Mutating a minibinder against a bacterial L-dopachrome isomerase

The target is a bacterial L-dopachrome isomerase, or possibly one domain of it: MPLISLKTSVEIPENKREALLSELSKIVAESTGKPEQYVMAIIETADFMMGGHPSMAAFADVRGIGGINRETNAKISEKLCALLESRLSISPQRVYINFTDIPASNWGCNGSTFG

The starting design is a helical minibinder of 78 residues: SKKETLEILKEMEKNLEKYSQSSEFNKYSYLTWDLGEAMGKEGIKLFEVLDDPKASKEEKKKALKKFVTTAIAKLKSQ

In silico complex, binder last:
Amino acid sequence: MPLISLKTSVEIPENKREALLSELSKIVAESTGKPEQYVMAIIETADFMMGGHPSMAAFADVRGIGGINRETNAKISEKLCALLESRLSISPQRVYINFTDIPASNWGCNGSTFG
Amino acid sequence: SKKETLEILKEMEKNLEKYSQSSEFNKYSYLTWDLGEAMGKEGIKLFEVLDDPKASKEEKKKALKKFVTTAIAKLKSQ
Repeated sequence: MPLISLKTSVEIPENKREALLSELSKIVAESTGKPEQYVMAIIETADFMMGGHPSMAAFADVRGIGGINRETNAKISEKLCALLESRLSISPQRVYINFTDIPASNWGCNGSTFG
Repeated sequence: SKKETLEILKEMEKNLEKYSQSSEFNKYSYLTWDLGEAMGKEGIKLFEVLDDPKASKEEKKKALKKFVTTAIAKLKSQ
């Protein structure tokens, strides 16, 4: 089950939040090759300080049961940075992403685990 | 919407000193969404000036005016 959780200093107007979530979900599904029905996307607004500057920034936490590797991670990083630049004018230099491969037994769902 | 975005840009054009303050313009970074992919980079260039403590008020107003003028022209061509 892939997850993308995005925090940014940019406030997203209510009428654009679903569109942003949809684009995040598609980036992960397309990049990992996993069915979109298994993707969870989250957005949050937060205060940022990076490099001593409060300028606009973003941090994404990407997790999955498999599908986390150098090739897939690079695709997600490229597409996410392009999205944030084109939609929100956030510099790619101020976008950081963690990628975590999660053992199936460490991912809970429906009162149990995948593993 | 394009109409709402155009109204906001025209208001900024009328009040460059107010909207060239980084704390005020930051509320509107989402405007890039309606302006097209190329305006994302223009927005980044604008924020580089607005966030520069060494930039004068006049430099910030000039940068905002350039962004707003370009953005309005782009919307009219769509």

The site combines two helical stretches of the target, around K16, A19 and L20 and from E85 to L88, with loops carrying V10, P13, S55, M56 and S89 to S91. Binder helix 3 presents S29, Y30, T32, W33 and D34, mainly to the region around target K16 and R87. Binder helix 4 runs past target E85 and S89 and reaches S55 and M56.

All structures and binding effects here are computed, and none has been checked by experiment. Each mutant is compared with the parent, the best design so far, and mutated positions always belong to the binder.

The first mutant is K41→Y/G43→T/F47→I/D51→Q, all on helix 4. In the parent, K41 rests against target E85, G43 grazes S89, F47 packs against M56 and D51 hydrogen-bonds to S55. The combination is predicted to destabilize the complex. The model cannot place this mutant reliably, so its contacts are unknown. Threonine and isoleucine branch close to the backbone, which may strain the helix, but no single mutation can be blamed.

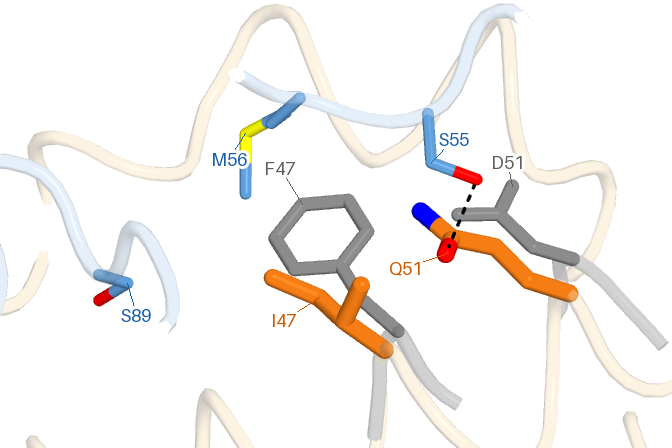
D51→Q and F47→I are shown near target S55, M56 and S89, with old side chains gray, new ones orange and target residues blue. Only one of the repeated predictions is pictured each time, with dashes for its possible hydrogen bonds; the text goes by what most predictions agree on, which may be fewer bonds.

W33→Y/I44→D changes two hydrophobic residues. W33 lies against target K16, A19, L20, R87 and L88, with a backbone-to-backbone hydrogen bond to R87, while I44 covers E85 and S89 to S91. This mutant is expected to be a much weaker binder, and no dependable pose emerges. Aspartate would replace a nonpolar surface with a negative charge beside target E85, a plausible cost, though the tyrosine may contribute too.

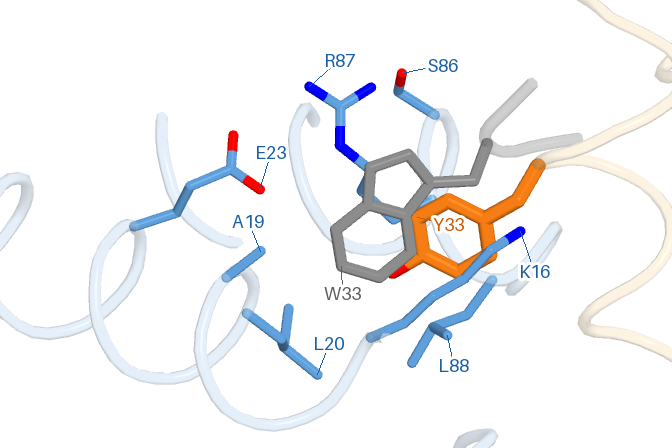
W33→Y is shown among target K16, A19, L20, R87 and L88.

In T32→E/K41→Y, the threonine being replaced sits against target S86 and R87 and hydrogen-bonds to S89, and the lysine meets E85. The pair is predicted to bind far worse, with its placement unresolved. Glutamate may be too long and too charged for such a close approach, and tyrosine removes a positive charge near the acidic E85.

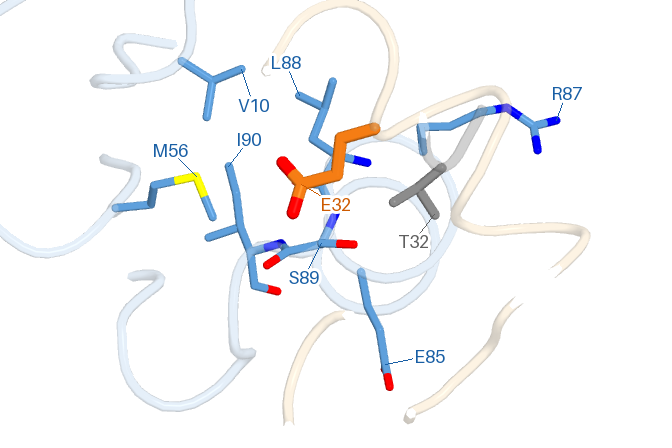
T32→E is overlaid on the parent's pose near target R87, L88 and S89.

S29→Y/W33→E/I44→V/D51→T spans the interface. It alters S29, which touches target V10 and M56, along with the packing of W33 and I44 and the hydrogen bond from D51 to S55. The prediction is a strongly destabilized complex with no settled geometry. Tyrosine may crowd the target loops, while glutamate would be a poor cover for nonpolar L20 and L88.

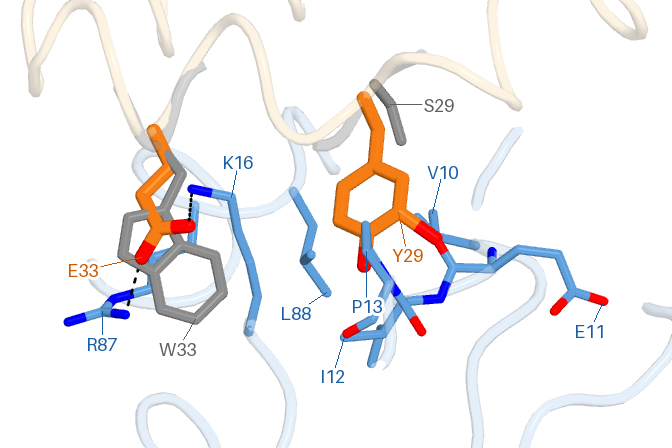
S29→Y and W33→E are shown with target V10, P13, K16, R87 and L88.

Next comes D34→Q/K41→T/I44→Y/D51→A. In the parent, D34 forms a salt bridge with target K16, K41 and I44 share E85, and D51 bonds to S55. Binding is predicted to be much worse, and the pose is uncertain. Glutamine cannot form the salt bridge and alanine has no hydroxyl or carboxylate to offer S55, so polar links are probably lost at both ends of the site.

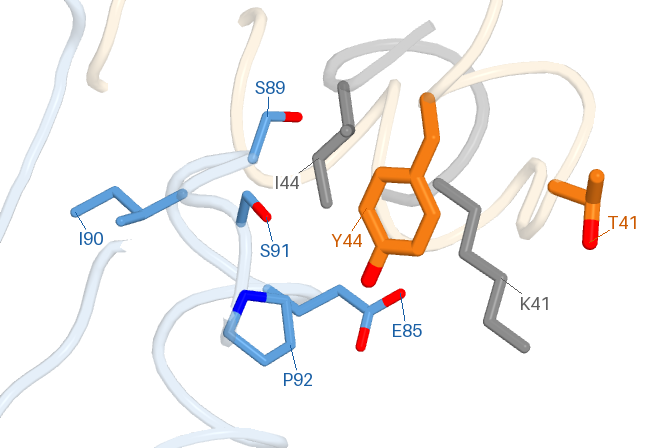
I44→Y and K41→T are superimposed on the parent's pose beside target E85 and S89 to P92.

T32→Y/K41→E/I44→A/I72→K changes three residues that line target E85 to S91, plus I72 on helix 5, which has no lasting contact with the target. A weaker binder is expected. Without a trustworthy pose the cause is open, but glutamate would face a like charge in target E85, and alanine would leave much of the isoleucine's space empty.

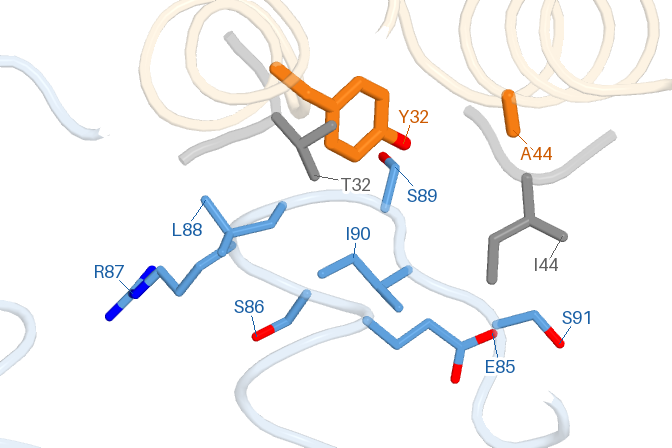
T32→Y and I44→A are shown along target E85 to S91.

D34→M/E37→D replaces the salt-bridge partner of target K16 and shortens the glutamate that leans on S86. These mutations are predicted to destabilize the complex, and the model finds no clear binding mode. Methionine cannot pair with lysine's charge, and aspartate may fall short of target S86.

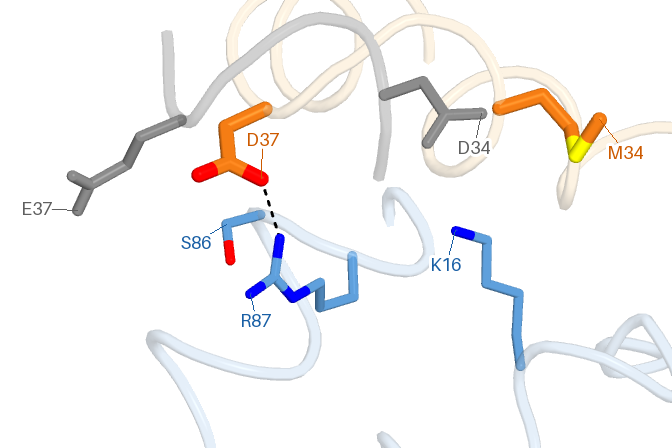
E37→D and D34→M are shown with target K16, S86 and R87.

T32→L/G40→Y alters two residues that hydrogen-bond to target S89, G40 doing so through its backbone. The mutant is predicted to bind far worse and cannot be docked with confidence. A glycine whose backbone reaches the target usually has little room beside it, so an aromatic ring, together with the larger leucine, could hold the chains apart.

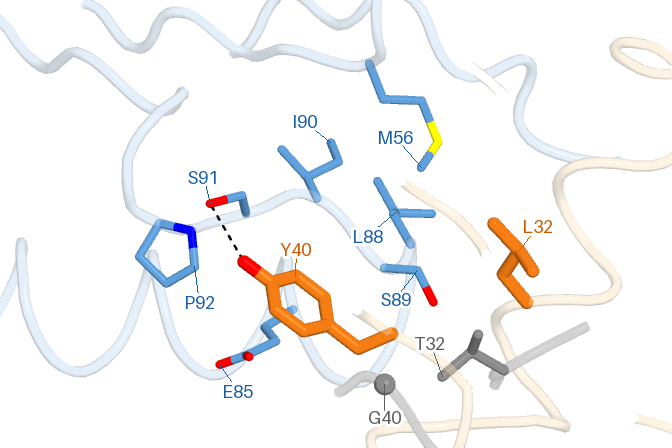
T32→L and G40→Y are shown near target E85, L88, S89 and I90.

The following mutant is W33→M/G40→A/F47→R/D51→E. It changes the tryptophan spread across target K16, A19, L20, R87 and L88, the glycine bonded to S89, the phenylalanine on M56 and the aspartate bonded to S55. It is predicted to stabilize the complex and becomes the parent.

M33 covers less than tryptophan did, but still packs against target K16 and R87 and keeps the backbone bond to R87. A40 retains the bond to target S89 and adds packing on S86, and E51 still bonds to S55. R47 lies against target M56 and S89 and hydrogen-bonds to both the side chain and the backbone of S89. Arginine plausibly suits this spot because its hydrocarbon stem can pack while its tip donates hydrogen bonds. Elsewhere, T32 gains packing on target L88 and S89, and I44 gains a backbone bond to S89. The binder seems better seated around that serine, though the credit belongs to the mutations as a group.

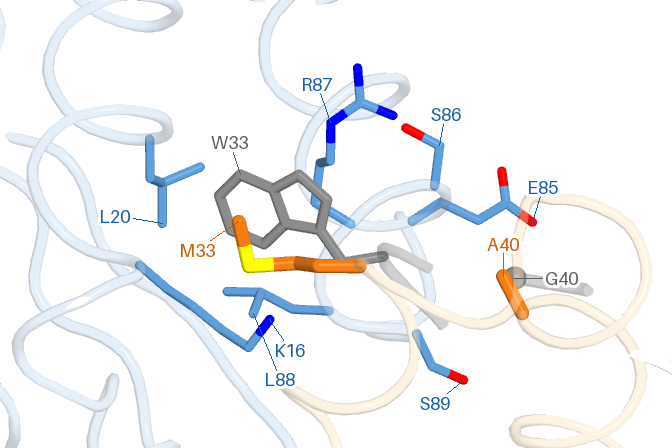
W33→M and G40→A are shown with target K16, L20 and E85 to S89.

On this parent, T32→A/R47→L replaces the threonine against target R87, L88 and S89 and the arginine bridging M56 and S89. The result is expected to be a weaker binder. A32 touches only target R87, and L47 merely brushes M56 and S89, without arginine's hydrogen bonds. I44 also loses its backbone bond to target S89 and its packing on S91. The grip on this loop appears to loosen, suggesting that hydrophobicity alone is not enough here.

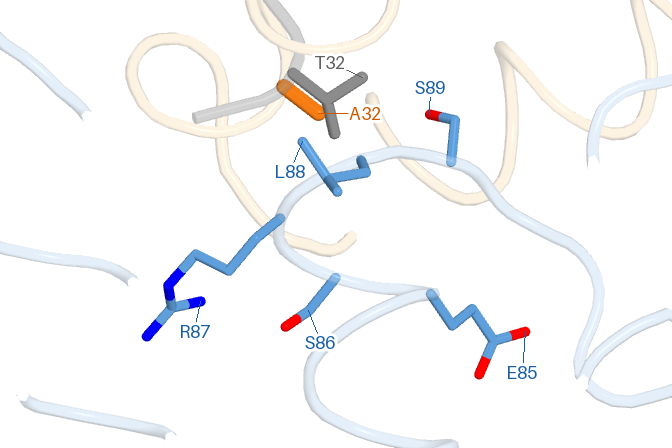
T32→A is shown beside target E85 to S89.

N26→T/M33→E changes the asparagine resting on target M56 and the methionine against K16 and R87. It is predicted to destabilize the complex severely, leaving no credible pose. Glutamate might seem a natural partner for lysine and arginine, but their side chains also offer long nonpolar stems, which methionine may match better. The threonine's share is unknown.

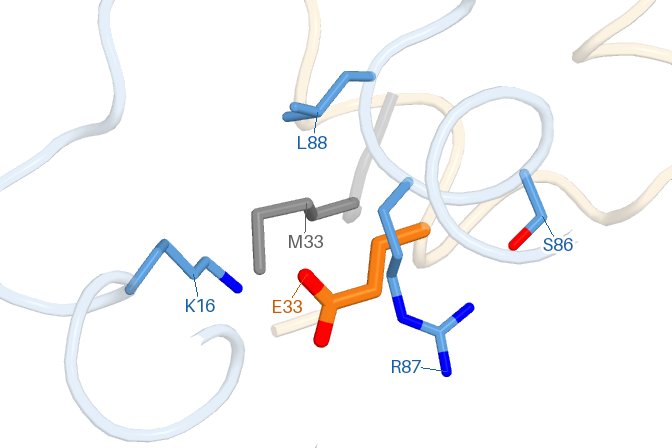
M33→E is shown with target K16, S86, R87 and L88.

In the current parent, S29 touches target V10 and M56 and hydrogen-bonds to the backbone of L88, while I44 covers E85 and S89 to S91 and has a backbone bond to S89. Mutating them as S29→F/I44→S is predicted to make binding much worse. The pose is undetermined, but phenylalanine puts a bulky ring where a hydroxyl was, and serine offers little packing surface.

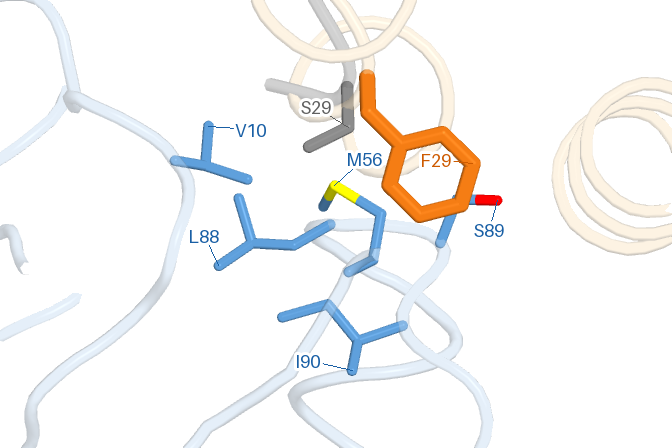
S29→F is laid onto the parent's pose near target V10, M56 and L88.

T32→S/K74→S trims a methyl group from the residue against target R87, L88 and S89, and replaces a helix 5 lysine that makes no steady target contact. This mutant is expected to be a stronger binder and is carried forward. S32 keeps target R87 and L88, and S74 remains out of contact. Both S32 and R47 cease packing on target S89, and E37 now sits near the like charge of E85. The contacts do not explain the gain, and either mutation could be responsible.

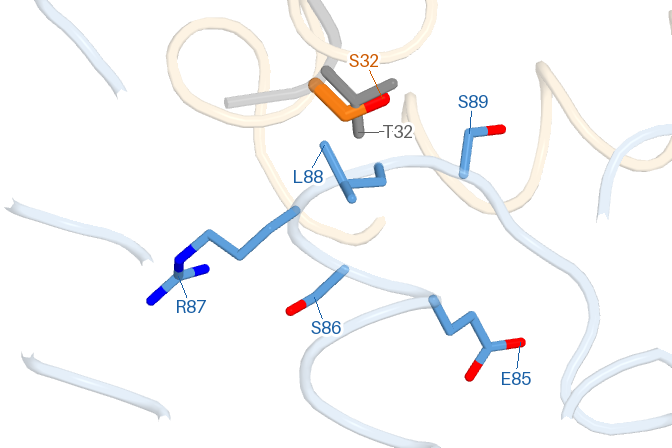
T32→S is shown beside target E85 to S89.

A38→P/G43→A falls on helix 4, where A38 has no consistent target contact and G43 only skims S89. The pair is predicted to bind better, so it becomes the parent. P38 stays clear of the target and A43 still only skims S89. A40 and I44 lose their backbone bonds to target S89, and I44 no longer packs on I90. The benefit may instead lie within the binder, since proline is often comfortable in a helix's first turn and alanine favors helix more than glycine does.

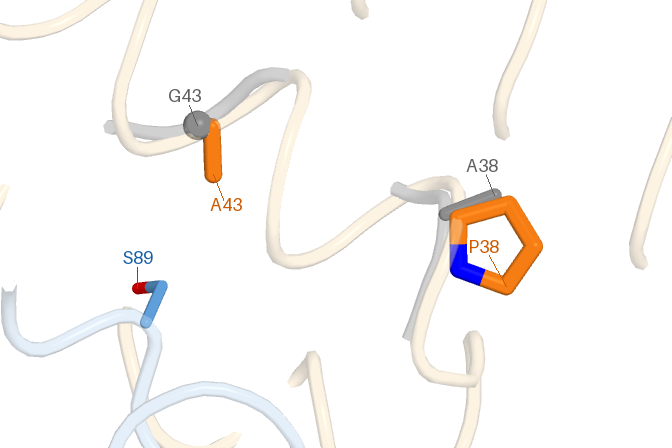
G43→A and A38→P are shown with target S89.

S29→F/I44→E replaces the serine bonded to the backbone of target L88 and the isoleucine now packed against E85, S89 and S91. A far weaker binder is expected, with no reliable placement. Phenylalanine cannot supply the hydroxyl, and glutamate would probably be repelled by target E85.

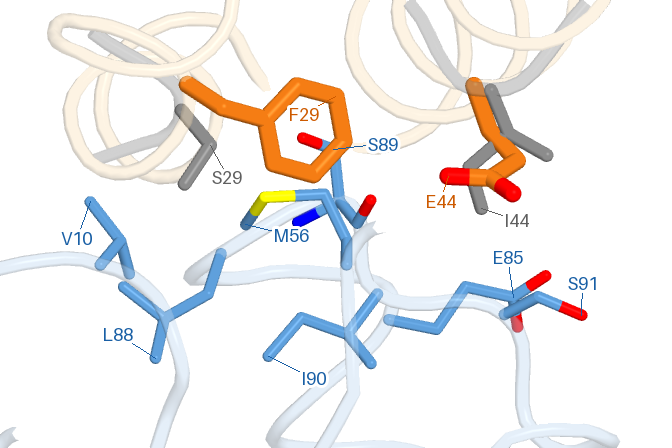
S29→F and I44→E are overlaid on the parent's pose with target V10, M56, E85 and L88 to S91.

In N26→A/S32→E/D34→E/E51→S, the outgoing residues contact target M56, the R87 and L88 pair, K16 and S55, respectively. The set is predicted to destabilize the complex greatly, and the model settles on no arrangement. Position 34 keeps its charge, but glutamate at 32 again adds bulk and charge at close quarters, and serine at 51 may be too short to reach target S55.

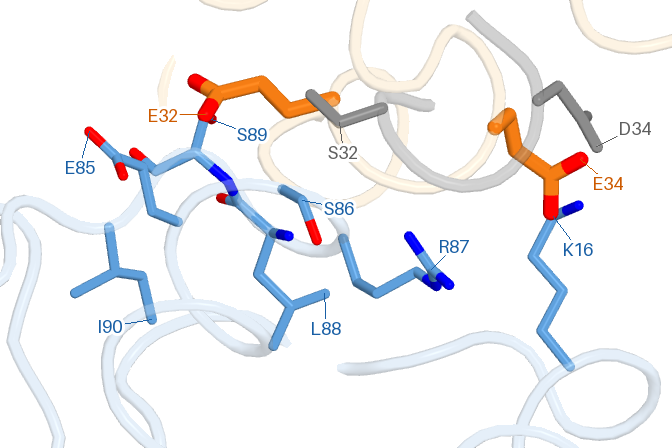
S32→E and D34→E are superimposed on the parent's pose near target K16 and E85 to I90.

E4→N/S29→F/M33→W/K41→N includes a return to the starting tryptophan. E4, on helix 1, hardly meets target N15, while S29 bonds to L88, M33 lies on K16 and R87, and K41 touches E85. The mutant is predicted to bind much worse, and its pose is unclear. Tryptophan fitted in the starting design, whereas phenylalanine at 29 recurs in poorly faring mutants, making it the likelier suspect.

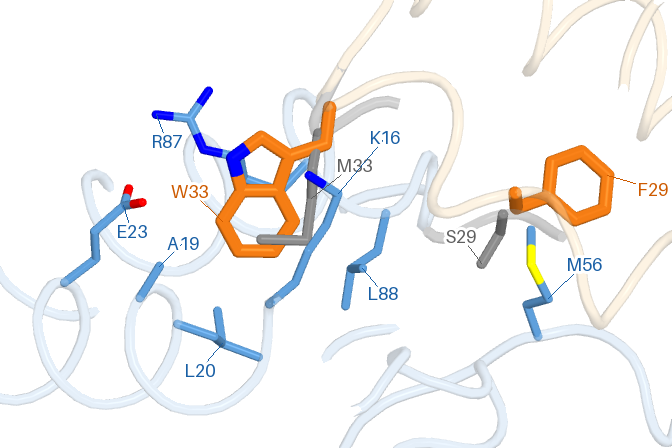
M33→W and S29→F are shown with target K16, L20, M56, R87 and L88.

S29→Q/D34→T/E37→K/A40→Y alters the hydrogen bond to target L88, the salt bridge to K16, the glutamate by E85 and S86, and the alanine against S86 and S89. It is expected to be a much weaker binder, with no convincing pose. Lysine could relieve the repulsion from target E85, but any benefit is probably outweighed by the missing salt bridge and the added bulk at 29 and 40.

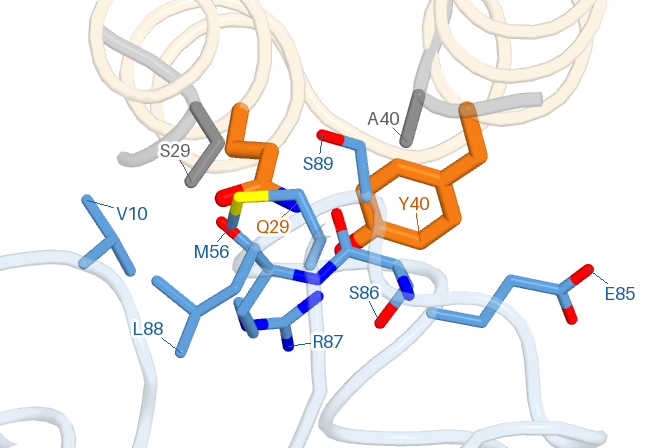
S29→Q and A40→Y are laid onto the parent's pose near target V10, M56 and E85 to S89.

S29→P/I44→N again changes the serine bonded to target L88 and the isoleucine against E85, S89 and S91. Strong destabilization is predicted, and the contacts cannot be assigned. Proline lacks the hydroxyl and may distort helix 3, while asparagine makes a nonpolar contact surface polar.

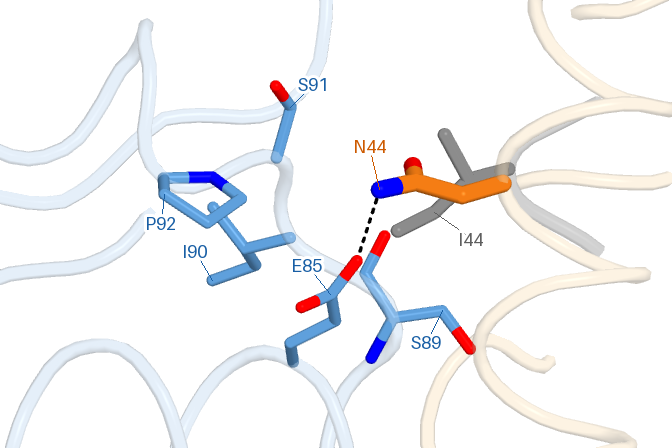
I44→N is shown beside target E85 and S89 to P92.

The best design overall carries T32→S/W33→M/A38→P/G40→A/G43→A/F47→R/D51→E/K74→S. It is predicted to bind far better than the starting design, and its interface is modelled with confidence: SKKETLEILKEMEKNLEKYSQSSEFNKYSYLSMDLGEPMAKEAIKLREVLEDPKASKEEKKKALKKFVTTAIASLKSQ

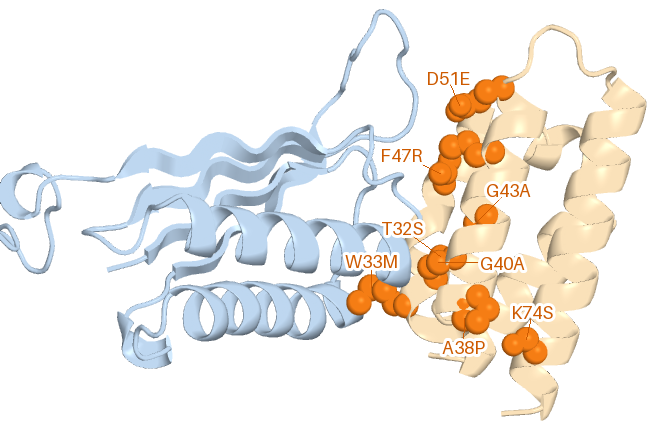
The whole final complex is shown with the target pale blue, the binder pale orange and the side chains that differ from the start as orange spheres.

The predictions favor a binder that fits closely along target E85 to S91, with small residues at the points of closest approach. These are serine at 29 to bond to the backbone of target L88, serine or threonine at 32, and alanine or glycine at 40. Position 33 suits an uncharged, hydrophobic side chain such as methionine against target K16 and R87, with its backbone bonded to R87. Isoleucine at 44 supplies packing on target E85, S89 and S91, and every mutant replacing it is predicted to bind worse.

Around this core, the models favor arginine at 47 to join target M56 and S89, an acidic residue at 51 for S55, aspartate at 34 for K16 and lysine at 41 beside E85. N26 and Y30 add packing on target M56 and on P13 and K16, respectively. Proline at 38 and alanine at 43 may help by shaping helix 4.

The predictions disfavor bulky side chains at 29, 32 and 40, negative charge at 32, 33, 41 and 44, and loss of the salt bridge to target K16. Because every mutant combines several mutations, these preferences are inferred from recurring patterns, and none is established for a single residue.